Scientist: The surface our antibody Fv covers is mostly strands and loops, mixing charged and hydrophobic side chains, on a bacterial DUF4258 domain-containing protein.

The target is: MNRLNRNEAMKLVQRCLKEGQVSFSSHALEELDADDMTTQDAINVLRGGRIETEAEWERGSWRYRVSTPRYVVVVAFRPELNLVVVTAWRK

The starting design is: VH: QVQLVQSGAEVKKPGASVKVSCKAFGYTFTFYLYHWVRQAPGQGLEWVGWIDAANGITRYAQKFQGRVTMTRDTSISTAYMELSRLRSDDTAVYYCARLAQEFDPNDEDYWGQGTMVTVSS VL: DIQMTQSPSSVSASVGDRVTIACQASQSISNYLNWYQQRPGKAPQLLIYKASTLASGVPSRFSGSGSGTDFTLTINSLQPEDFATYYCQQDRDEYVTFGGGTKLEIK

Backbone model:
């Protein structure tokens, strides 16, 4: 599992949105519901947000924070352009 | 239900190799790292390394580098750890595990039952 | 390699007691510190992750604190099932290190 810099990670996010798949963990779905966010809100953050921090290793994978002024969406990458939303919250 | 089932106990002589298997049941095998952790009798936990089941990438603890090889067979959802040039101080229970809640904090840790490897002359 | 040092190596306590266990990292690991419980004859189980977050199903008498290099596991009002060995474990990077363990024995 290779650590990506911010630019590489953001490019991969866009590729996953265009050519791959986005999935949500059960925890992410709970966090979205708790913050009155939809999965479409999370996808919109992925499309229009920025990765402003370095990758964080957490529980077996590199995690990337995609943020807008109002939201954070945390993602990890899996094979074949699979993007997993691990958690999300309203700022 | 998640379950990790390991191969049976092994008795080996110094200088030999051992290969322990860990079969995963219940989910997408390729989504996770599979860690190997050993515990000598009466001693603490010692991390050996992990394998990424998707792509076969490994990381090994420094002390095992050059003696351990981790592999997997995705067609049968099985991870393997092979330790070569065995010494008596390699006598331990060897566990396979999903140690971290990798993509879903609601997931639990899962550990195999352990495989006793005894190295004696 | 990041070294993890636990203290004490063992402690004797009675049901109802409060116990603290310390773990120190050789360099900063931020809050990437997990605690495991291992009962005799069993595989270890995750107790706390990210220094202070209880894993699912873990009783509230367990708590974790700390960041950087110094971490503490606290057990309030010990129960019979809490007599076990406890390990800290860092996952700050792709390499894992366990502490030496703390054996909690019934007095």
């Amino acid at each position: 599992m290779n650590r990506l810099n911010r630019n590489e990670a953001m490019k991969l996010v866009q590729r996953c949105l265009k050519e791959g798949q986005v999935s949500f963990s059960s925890h992410a779905l709970e966090e979205l519901d708790a913050d009155d966010m939809t999965t479409q809100d999370a996808i919109n953050v992925l499309r229009g947000g920025r990765i402003e921090t370095e990758a964080e290793w957490e529980r077996g994978s590199w995690r990337y924070r995609v943020s807008t002024p109002r939201y954070v969406v945390v993602v990890a990458f899996r094979p074949e352009l699979n993007l997993v939303v691990v958690t999300a919250w309203r700022k | 239900q998640v379950q990790l089932v390991q191969s049976g106990a092994e008795v080996k002589k110094p200088g030999a190799s051992v290969k322990v298997s860990c079969k995963a049941f219940g989910y997408t095998f390729t989504f996770y790292l599979y860690h190997w952790v050993r515990q000598a009798p009466g001693q603490g936990l010692e991390w050996v390394g992990w394998i990424d089941a998707a792509n076969g990438i490994t990381r090994y603890a420094q002390k095992f580098q050059g003696r351990v090889t981790m592999t997997r067979d995705t067609s049968i959802s099985t991870a393997y750890m092979e330790l070569s040039r065995l010494r008596s101080d390699d006598t331990a229970v060897y566990y396979c595990a999903r140690l971290a809640q990798e993509f879903d904090p609601n997931d639990e840790d899962y550990w195999g039952q352990g495989t006793m490897v005894t190295v004696s002359s | 390699d990041i070294q993890m040092t636990q203290s004490p190596s063992s402690v004797s306590a009675s049901v109802g007691d409060r116990v603290t266990i310390a773990c120190q990292a050789s360099q900063s690991i931020s809050n990437y510190l997990n605690w495991y419980q291992q009962r005799p004859g069993k595989a270890p189980q995750l107790l706390i992750y990210k220094a202070s977050t209880l894993a699912s199903g873990v009783p509230s008498r367990f708590s974790g604190s700390g960041s950087g290099t110094d971490f503490t596991l606290t057990i309030n009002s010990l129960q019979p099932e809490d007599f076990a060995t406890y390990y800290c474990q860092q996952d700050r990077d792709e390499y894992v290190t366990f502490g030496g363990g703390t054996k909690l024995e019934i007095k």

Colleague: Every structure and outcome here is computed, and none comes from an assay. Numbering is sequential along each chain; residues without a heavy-chain or light-chain label are the target's.

Scientist: Heavy-chain Asp52 grazes Met1, and heavy-chain Phe103 rests against Ser61, Ala76, Arg78, Val84 and Val86. Would heavy-chain D52N+F103N leave binding unaffected?

Colleague: Yes, predicted binding is essentially unchanged, so the starting design stays. Heavy-chain Asn52 still grazes Met1. Heavy-chain Asn103 loses the alanine and valine contacts but hydrogen-bonds to Ser61 and the Phe77 backbone, which may compensate.

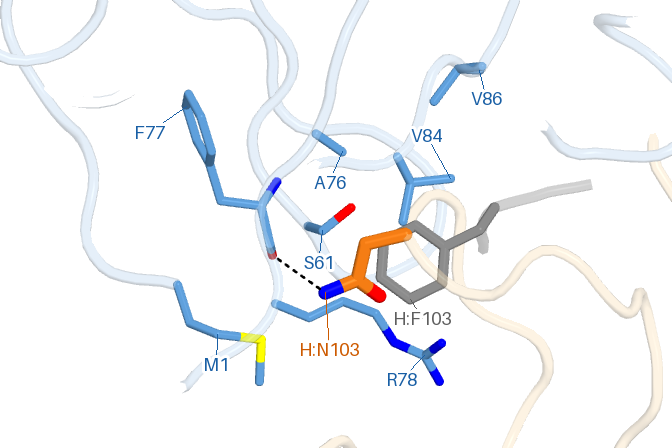
Heavy-chain F103N near Ser61, Phe77 and Arg78, with the old side chain gray, the new orange and target residues blue. Throughout, dashed lines are the polar contacts of just the one model drawn; the text goes by what most predictions agree on, which may be fewer bonds.

Scientist: Heavy-chain Ala100 brushes Arg59, and heavy-chain Glu102 lies against it. Would heavy-chain A100L+E102D disrupt binding?

Colleague: Yes, predicted binding weakens. The mutant has no reliable modelled placement, so contacts cannot explain why.

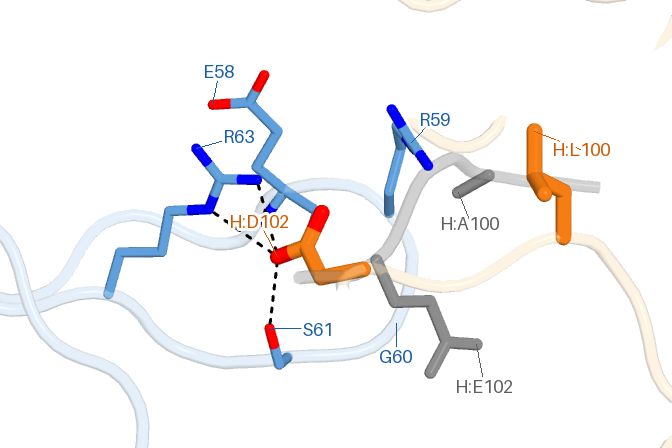
Heavy-chain A100L+E102D near Arg59 and Gly60.

Scientist: Heavy-chain Leu33 sits against Trp57 and Gly60. If we change it and that same glutamate, making heavy-chain L33M+E102H, do we lose affinity?

Colleague: Yes, predicted affinity falls sharply. The new contacts are uncertain, though removing a negative charge beside Arg59 may contribute.

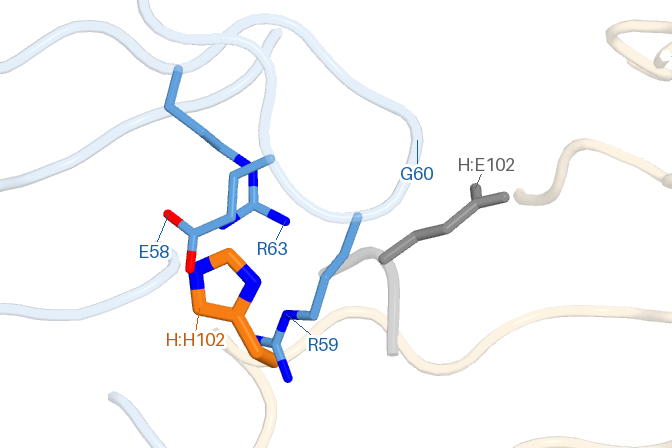
Heavy-chain E102H, overlaid on the earlier pose, near Arg59 and Arg63.

Scientist: Light-chain Asp91 skims Trp57 and Arg59, while heavy-chain Phe103 covers the valine patch. Would heavy-chain F103S + light-chain D91F leave binding unaffected?

Colleague: No, predicted binding drops steeply, with no dependable pose. Lost aromatic packing or lost charge could be responsible.

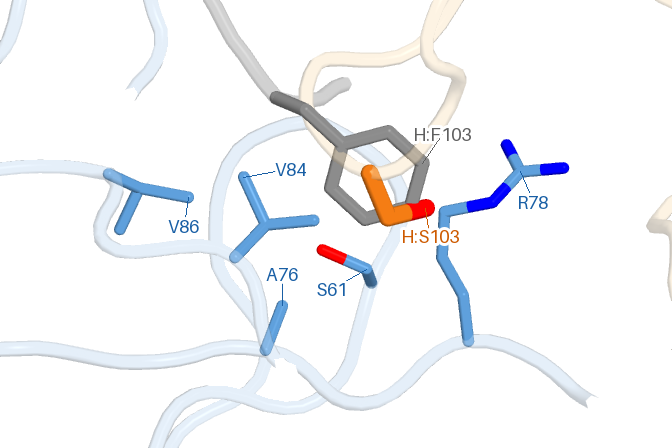
Heavy-chain F103S near Ala76, Val84 and Val86.

Scientist: Light-chain Asp93 hydrogen-bonds through its backbone to Trp57, and heavy-chain Glu102 leans on Arg59. Would heavy-chain E102D + light-chain D93S disrupt binding?

Colleague: No, it greatly enhances predicted binding and becomes the best design so far. Heavy-chain Asp102 forms a salt bridge with Arg59, light-chain Ser93 keeps the backbone bond, and heavy-chain Tyr32 and heavy-chain Gln101 gain hydrogen bonds to Arg78 and Gly60, respectively. The shorter acid may position its charge better, but it also appears in a losing mutant, so context seems to matter.

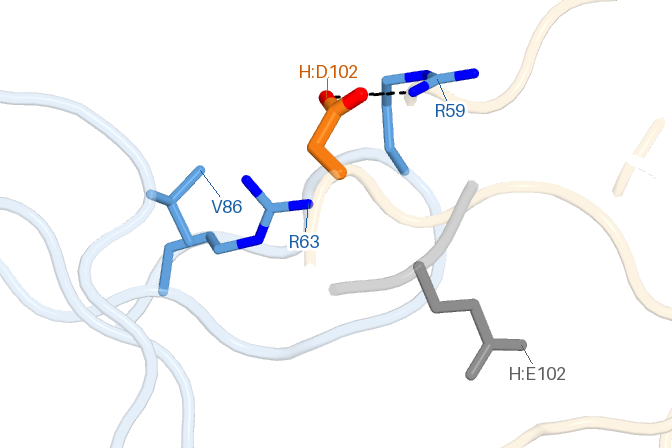
Heavy-chain E102D near Arg59, with the old binder overlaid on the new pose.

Scientist: In that design, heavy-chain Phe31 covers Arg78 and Pro79, and heavy-chain Tyr32 bonds to Arg78. Do we lose affinity with heavy-chain F31D+Y32H?

Colleague: Yes, computed affinity falls a long way. Heavy-chain Asp31 gains a salt bridge to Arg78, but heavy-chain His32 makes no lasting contact. One charge pair apparently cannot replace what the two original rings provide.

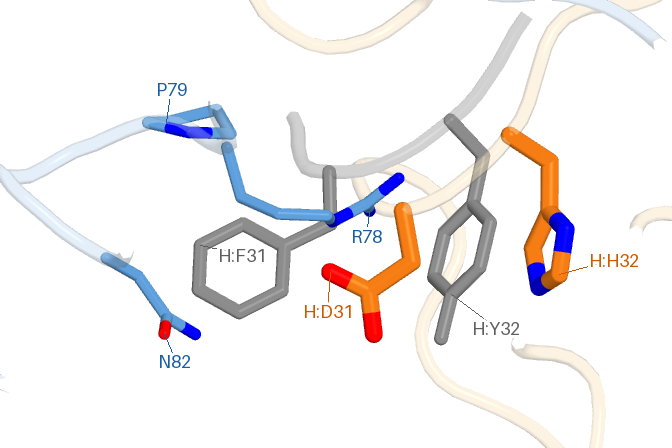
Heavy-chain F31D+Y32H near Arg78 and Pro79.

Scientist: Heavy-chain Pro105 has a backbone hydrogen bond to Ser26. Is binding unaffected if it changes alongside that phenylalanine, in heavy-chain F31Y+P105N?

Colleague: No, binding is expected to drop. Heavy-chain Tyr31 keeps Arg78 but loses Pro79, and heavy-chain Asn105 hardly reaches Ser26. Neighboring contacts with Arg59 and Gly60 also go, suggesting that rigid proline helps shape its loop.

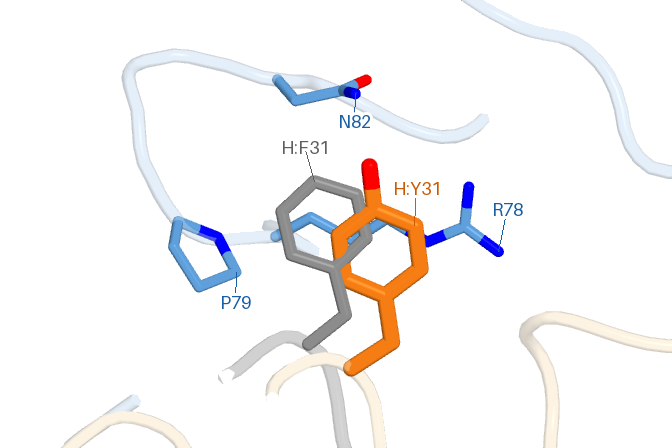
Heavy-chain F31Y near Arg78 and Pro79.

Scientist: Heavy-chain Thr30 grazes Pro79, and light-chain Lys50 lies along Arg59. Would heavy-chain T30S + light-chain K50N disrupt binding?

Colleague: Yes, severely, in the prediction. Heavy-chain Ser30 still grazes Pro79, and light-chain Asn50 adds a hydrogen bond to Arg59, so local contacts don't explain it. Lost heavy-chain bonds to Gly60, Arg63 and Arg78 might.

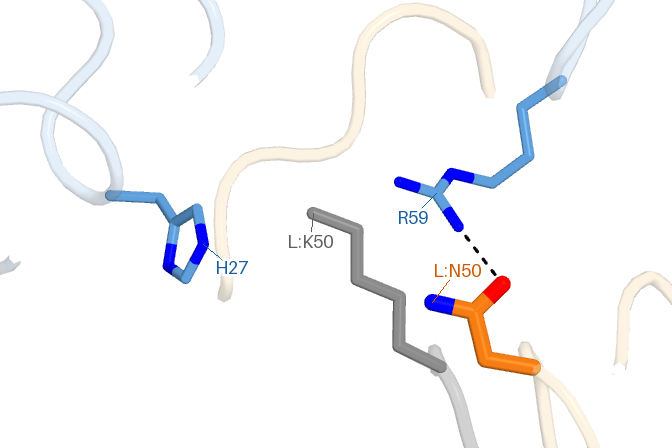
Light-chain K50N near His27 and Arg59.

Scientist: Light-chain Ser30 has no stable contact, and light-chain Arg92 hydrogen-bonds to the Trp57 backbone. If we make light-chain S30K+R92K, do we lose affinity?

Colleague: No, we gain predicted affinity, making this the best design so far. Light-chain Lys30 forms a salt bridge with Glu56, while light-chain Lys92 only brushes Trp57. The added charge pair plausibly outweighs the lost bond.

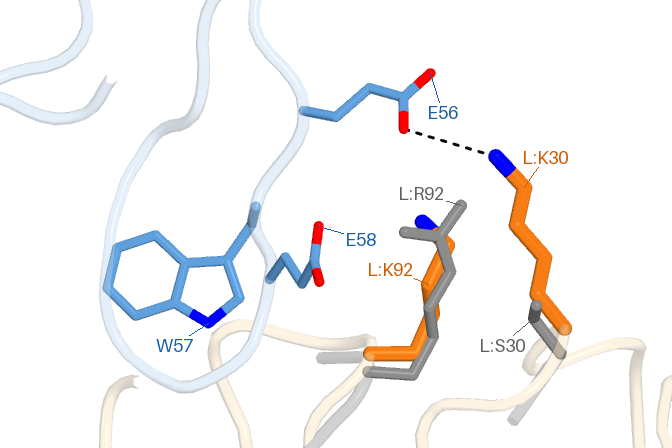
Light-chain S30K+R92K near Glu56 and Trp57.

Scientist: Light-chain Asp91 now holds Arg59 by a salt bridge and a backbone hydrogen bond; heavy-chain Leu33 still meets Trp57 and Gly60. Would heavy-chain L33F + light-chain D91E leave binding unaffected?

Colleague: No, predicted binding drops greatly. No trustworthy pose emerges, but both replacements are larger and may crowd this stretch of the target.

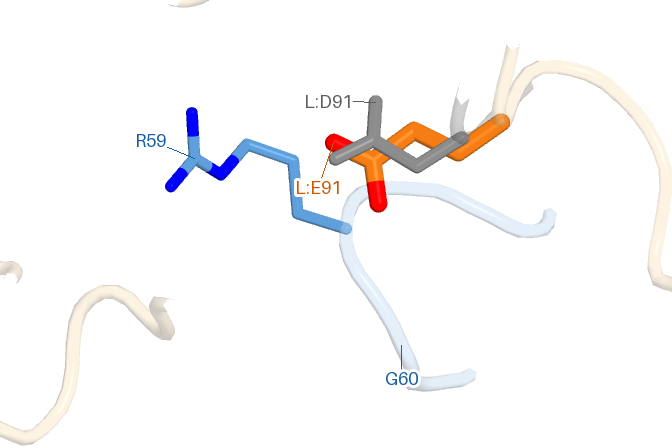
Light-chain D91E near Arg59 and Gly60.

Scientist: Light-chain Tyr49 and light-chain Lys50 both press against Arg59. Would light-chain Y49H+K50E disrupt binding?

Colleague: Yes, modelled binding is much weaker. Light-chain Glu50 gains a salt bridge to Arg59, but light-chain His49 scarcely reaches that arginine, and heavy-chain Gln101 loses contacts with Gly60 and Arg63. Those losses may outweigh the charge match.

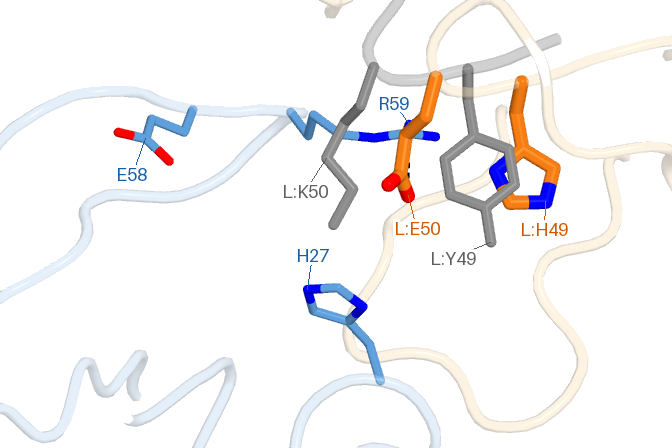
Light-chain Y49H+K50E near Glu58 and Arg59.

Scientist: Light-chain Tyr32 touches and hydrogen-bonds to Glu58, and light-chain Glu94 rests on Trp57 and Trp62. Does light-chain Y32D+E94R cost affinity?

Colleague: Yes, predicted affinity falls heavily. Light-chain Arg94 keeps both tryptophan contacts, but light-chain Asp32 puts a negative charge beside Glu58, probably repelling it. Some heavy-chain contacts with Arg78 and Gly60 also disappear.

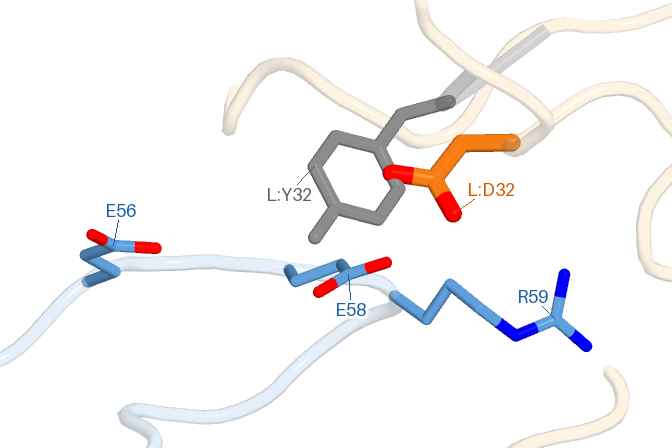
Light-chain Y32D near Glu56 and Glu58.

Scientist: Heavy-chain Asp104 forms a salt bridge with Arg78, and heavy-chain Leu33 adjoins Trp57 and Gly60. Would heavy-chain L33I+D104R leave binding unchanged?

Colleague: No, computed binding is far weaker. The placement is uncertain, but reversing a charge beside Arg78 could turn attraction into repulsion.

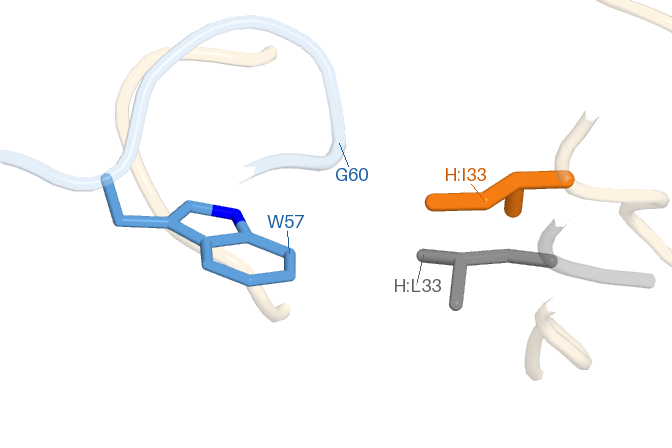
Heavy-chain L33I near Trp57 and Gly60.

Scientist: Take that leucine again, with the tyrosine bonded to Glu58. Would heavy-chain L33K + light-chain Y32A disrupt binding?

Colleague: Yes, predicted binding declines. Heavy-chain Lys33 keeps Trp57 and hydrogen-bonds to the Gly60 backbone, but light-chain Ala32 loses contact, and the Glu56 salt bridge goes. Alanine may be too small to support this edge.

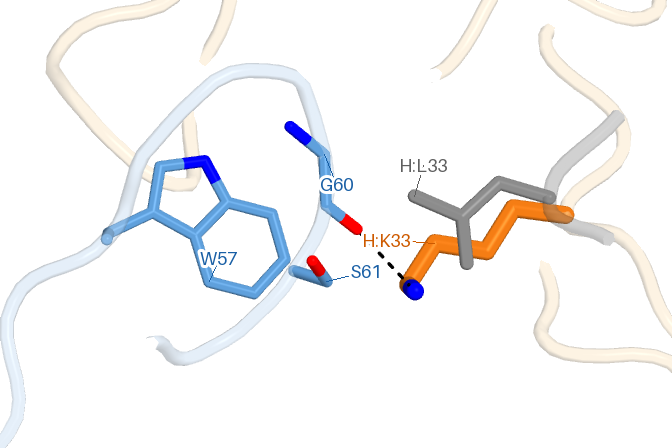
Heavy-chain L33K near Trp57 and Gly60.

Scientist: Heavy-chain Ile57 just brushes Asn2, and light-chain Tyr32 still holds Glu58. If we make heavy-chain I57N + light-chain Y32L, do we lose affinity?

Colleague: No, predicted affinity rises, and both substitutions are kept. Heavy-chain Asn57 hydrogen-bonds to Asn2, while light-chain Leu32 gives up a hydrogen bond but lies against both Glu58 and Arg59. A polar partner for Asn2 and uncharged bulk beside Glu58 may both help.

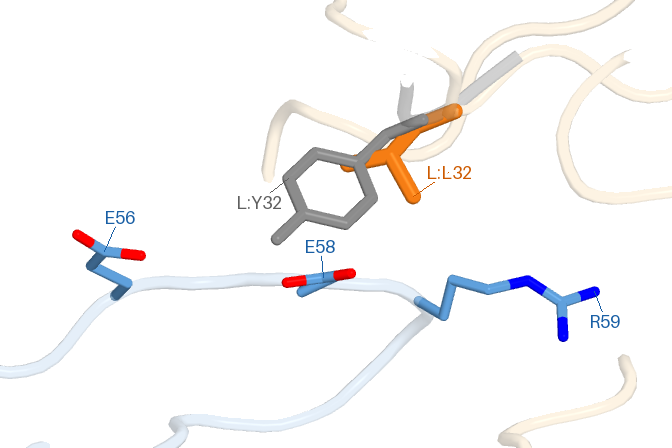
Light-chain Y32L near Glu58 and Arg59.

Scientist: Which design is best overall?

Colleague: That one, with predicted binding far better than the start's. It carries heavy-chain I57N+E102D and light-chain S30K+Y32L+R92K+D93S.

Its sequence is: VH: QVQLVQSGAEVKKPGASVKVSCKAFGYTFTFYLYHWVRQAPGQGLEWVGWIDAANGNTRYAQKFQGRVTMTRDTSISTAYMELSRLRSDDTAVYYCARLAQDFDPNDEDYWGQGTMVTVSS VL: DIQMTQSPSSVSASVGDRVTIACQASQSIKNLLNWYQQRPGKAPQLLIYKASTLASGVPSRFSGSGSGTDFTLTINSLQPEDFATYYCQQDKSEYVTFGGGTKLEIK

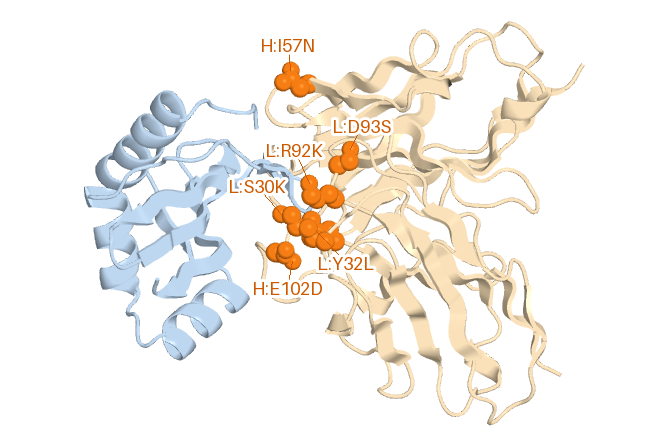
The final complex, with the target pale blue, the binder pale orange and side chains differing from the start as orange spheres.

Scientist: What does this target want from a binder?

Colleague: The substitutions come in pairs, so individual roles are inferred. The predictions favor aspartates at heavy-chain 102 and light-chain 91 for Arg59, another at heavy-chain 104 for Arg78, lysine at light-chain 30 for Glu56, and an amide at heavy-chain 57 for Asn2.

They also favor close packing: heavy-chain Leu33 and heavy-chain Trp50 on Trp57, aromatic rings at heavy-chain 31 and 32 on Arg78, and light-chain Leu32 and light-chain Tyr49 around Arg59. Heavy-chain Phe103 covers the valine patch, although a mutant with asparagine there fares about equally.

They disfavor an acid beside Glu58, reversing the charge facing Arg78, and trading aromatic packing for a salt bridge. Every mutant replacing heavy-chain Leu33 or light-chain Lys50 is predicted to bind worse, even when it adds a polar contact.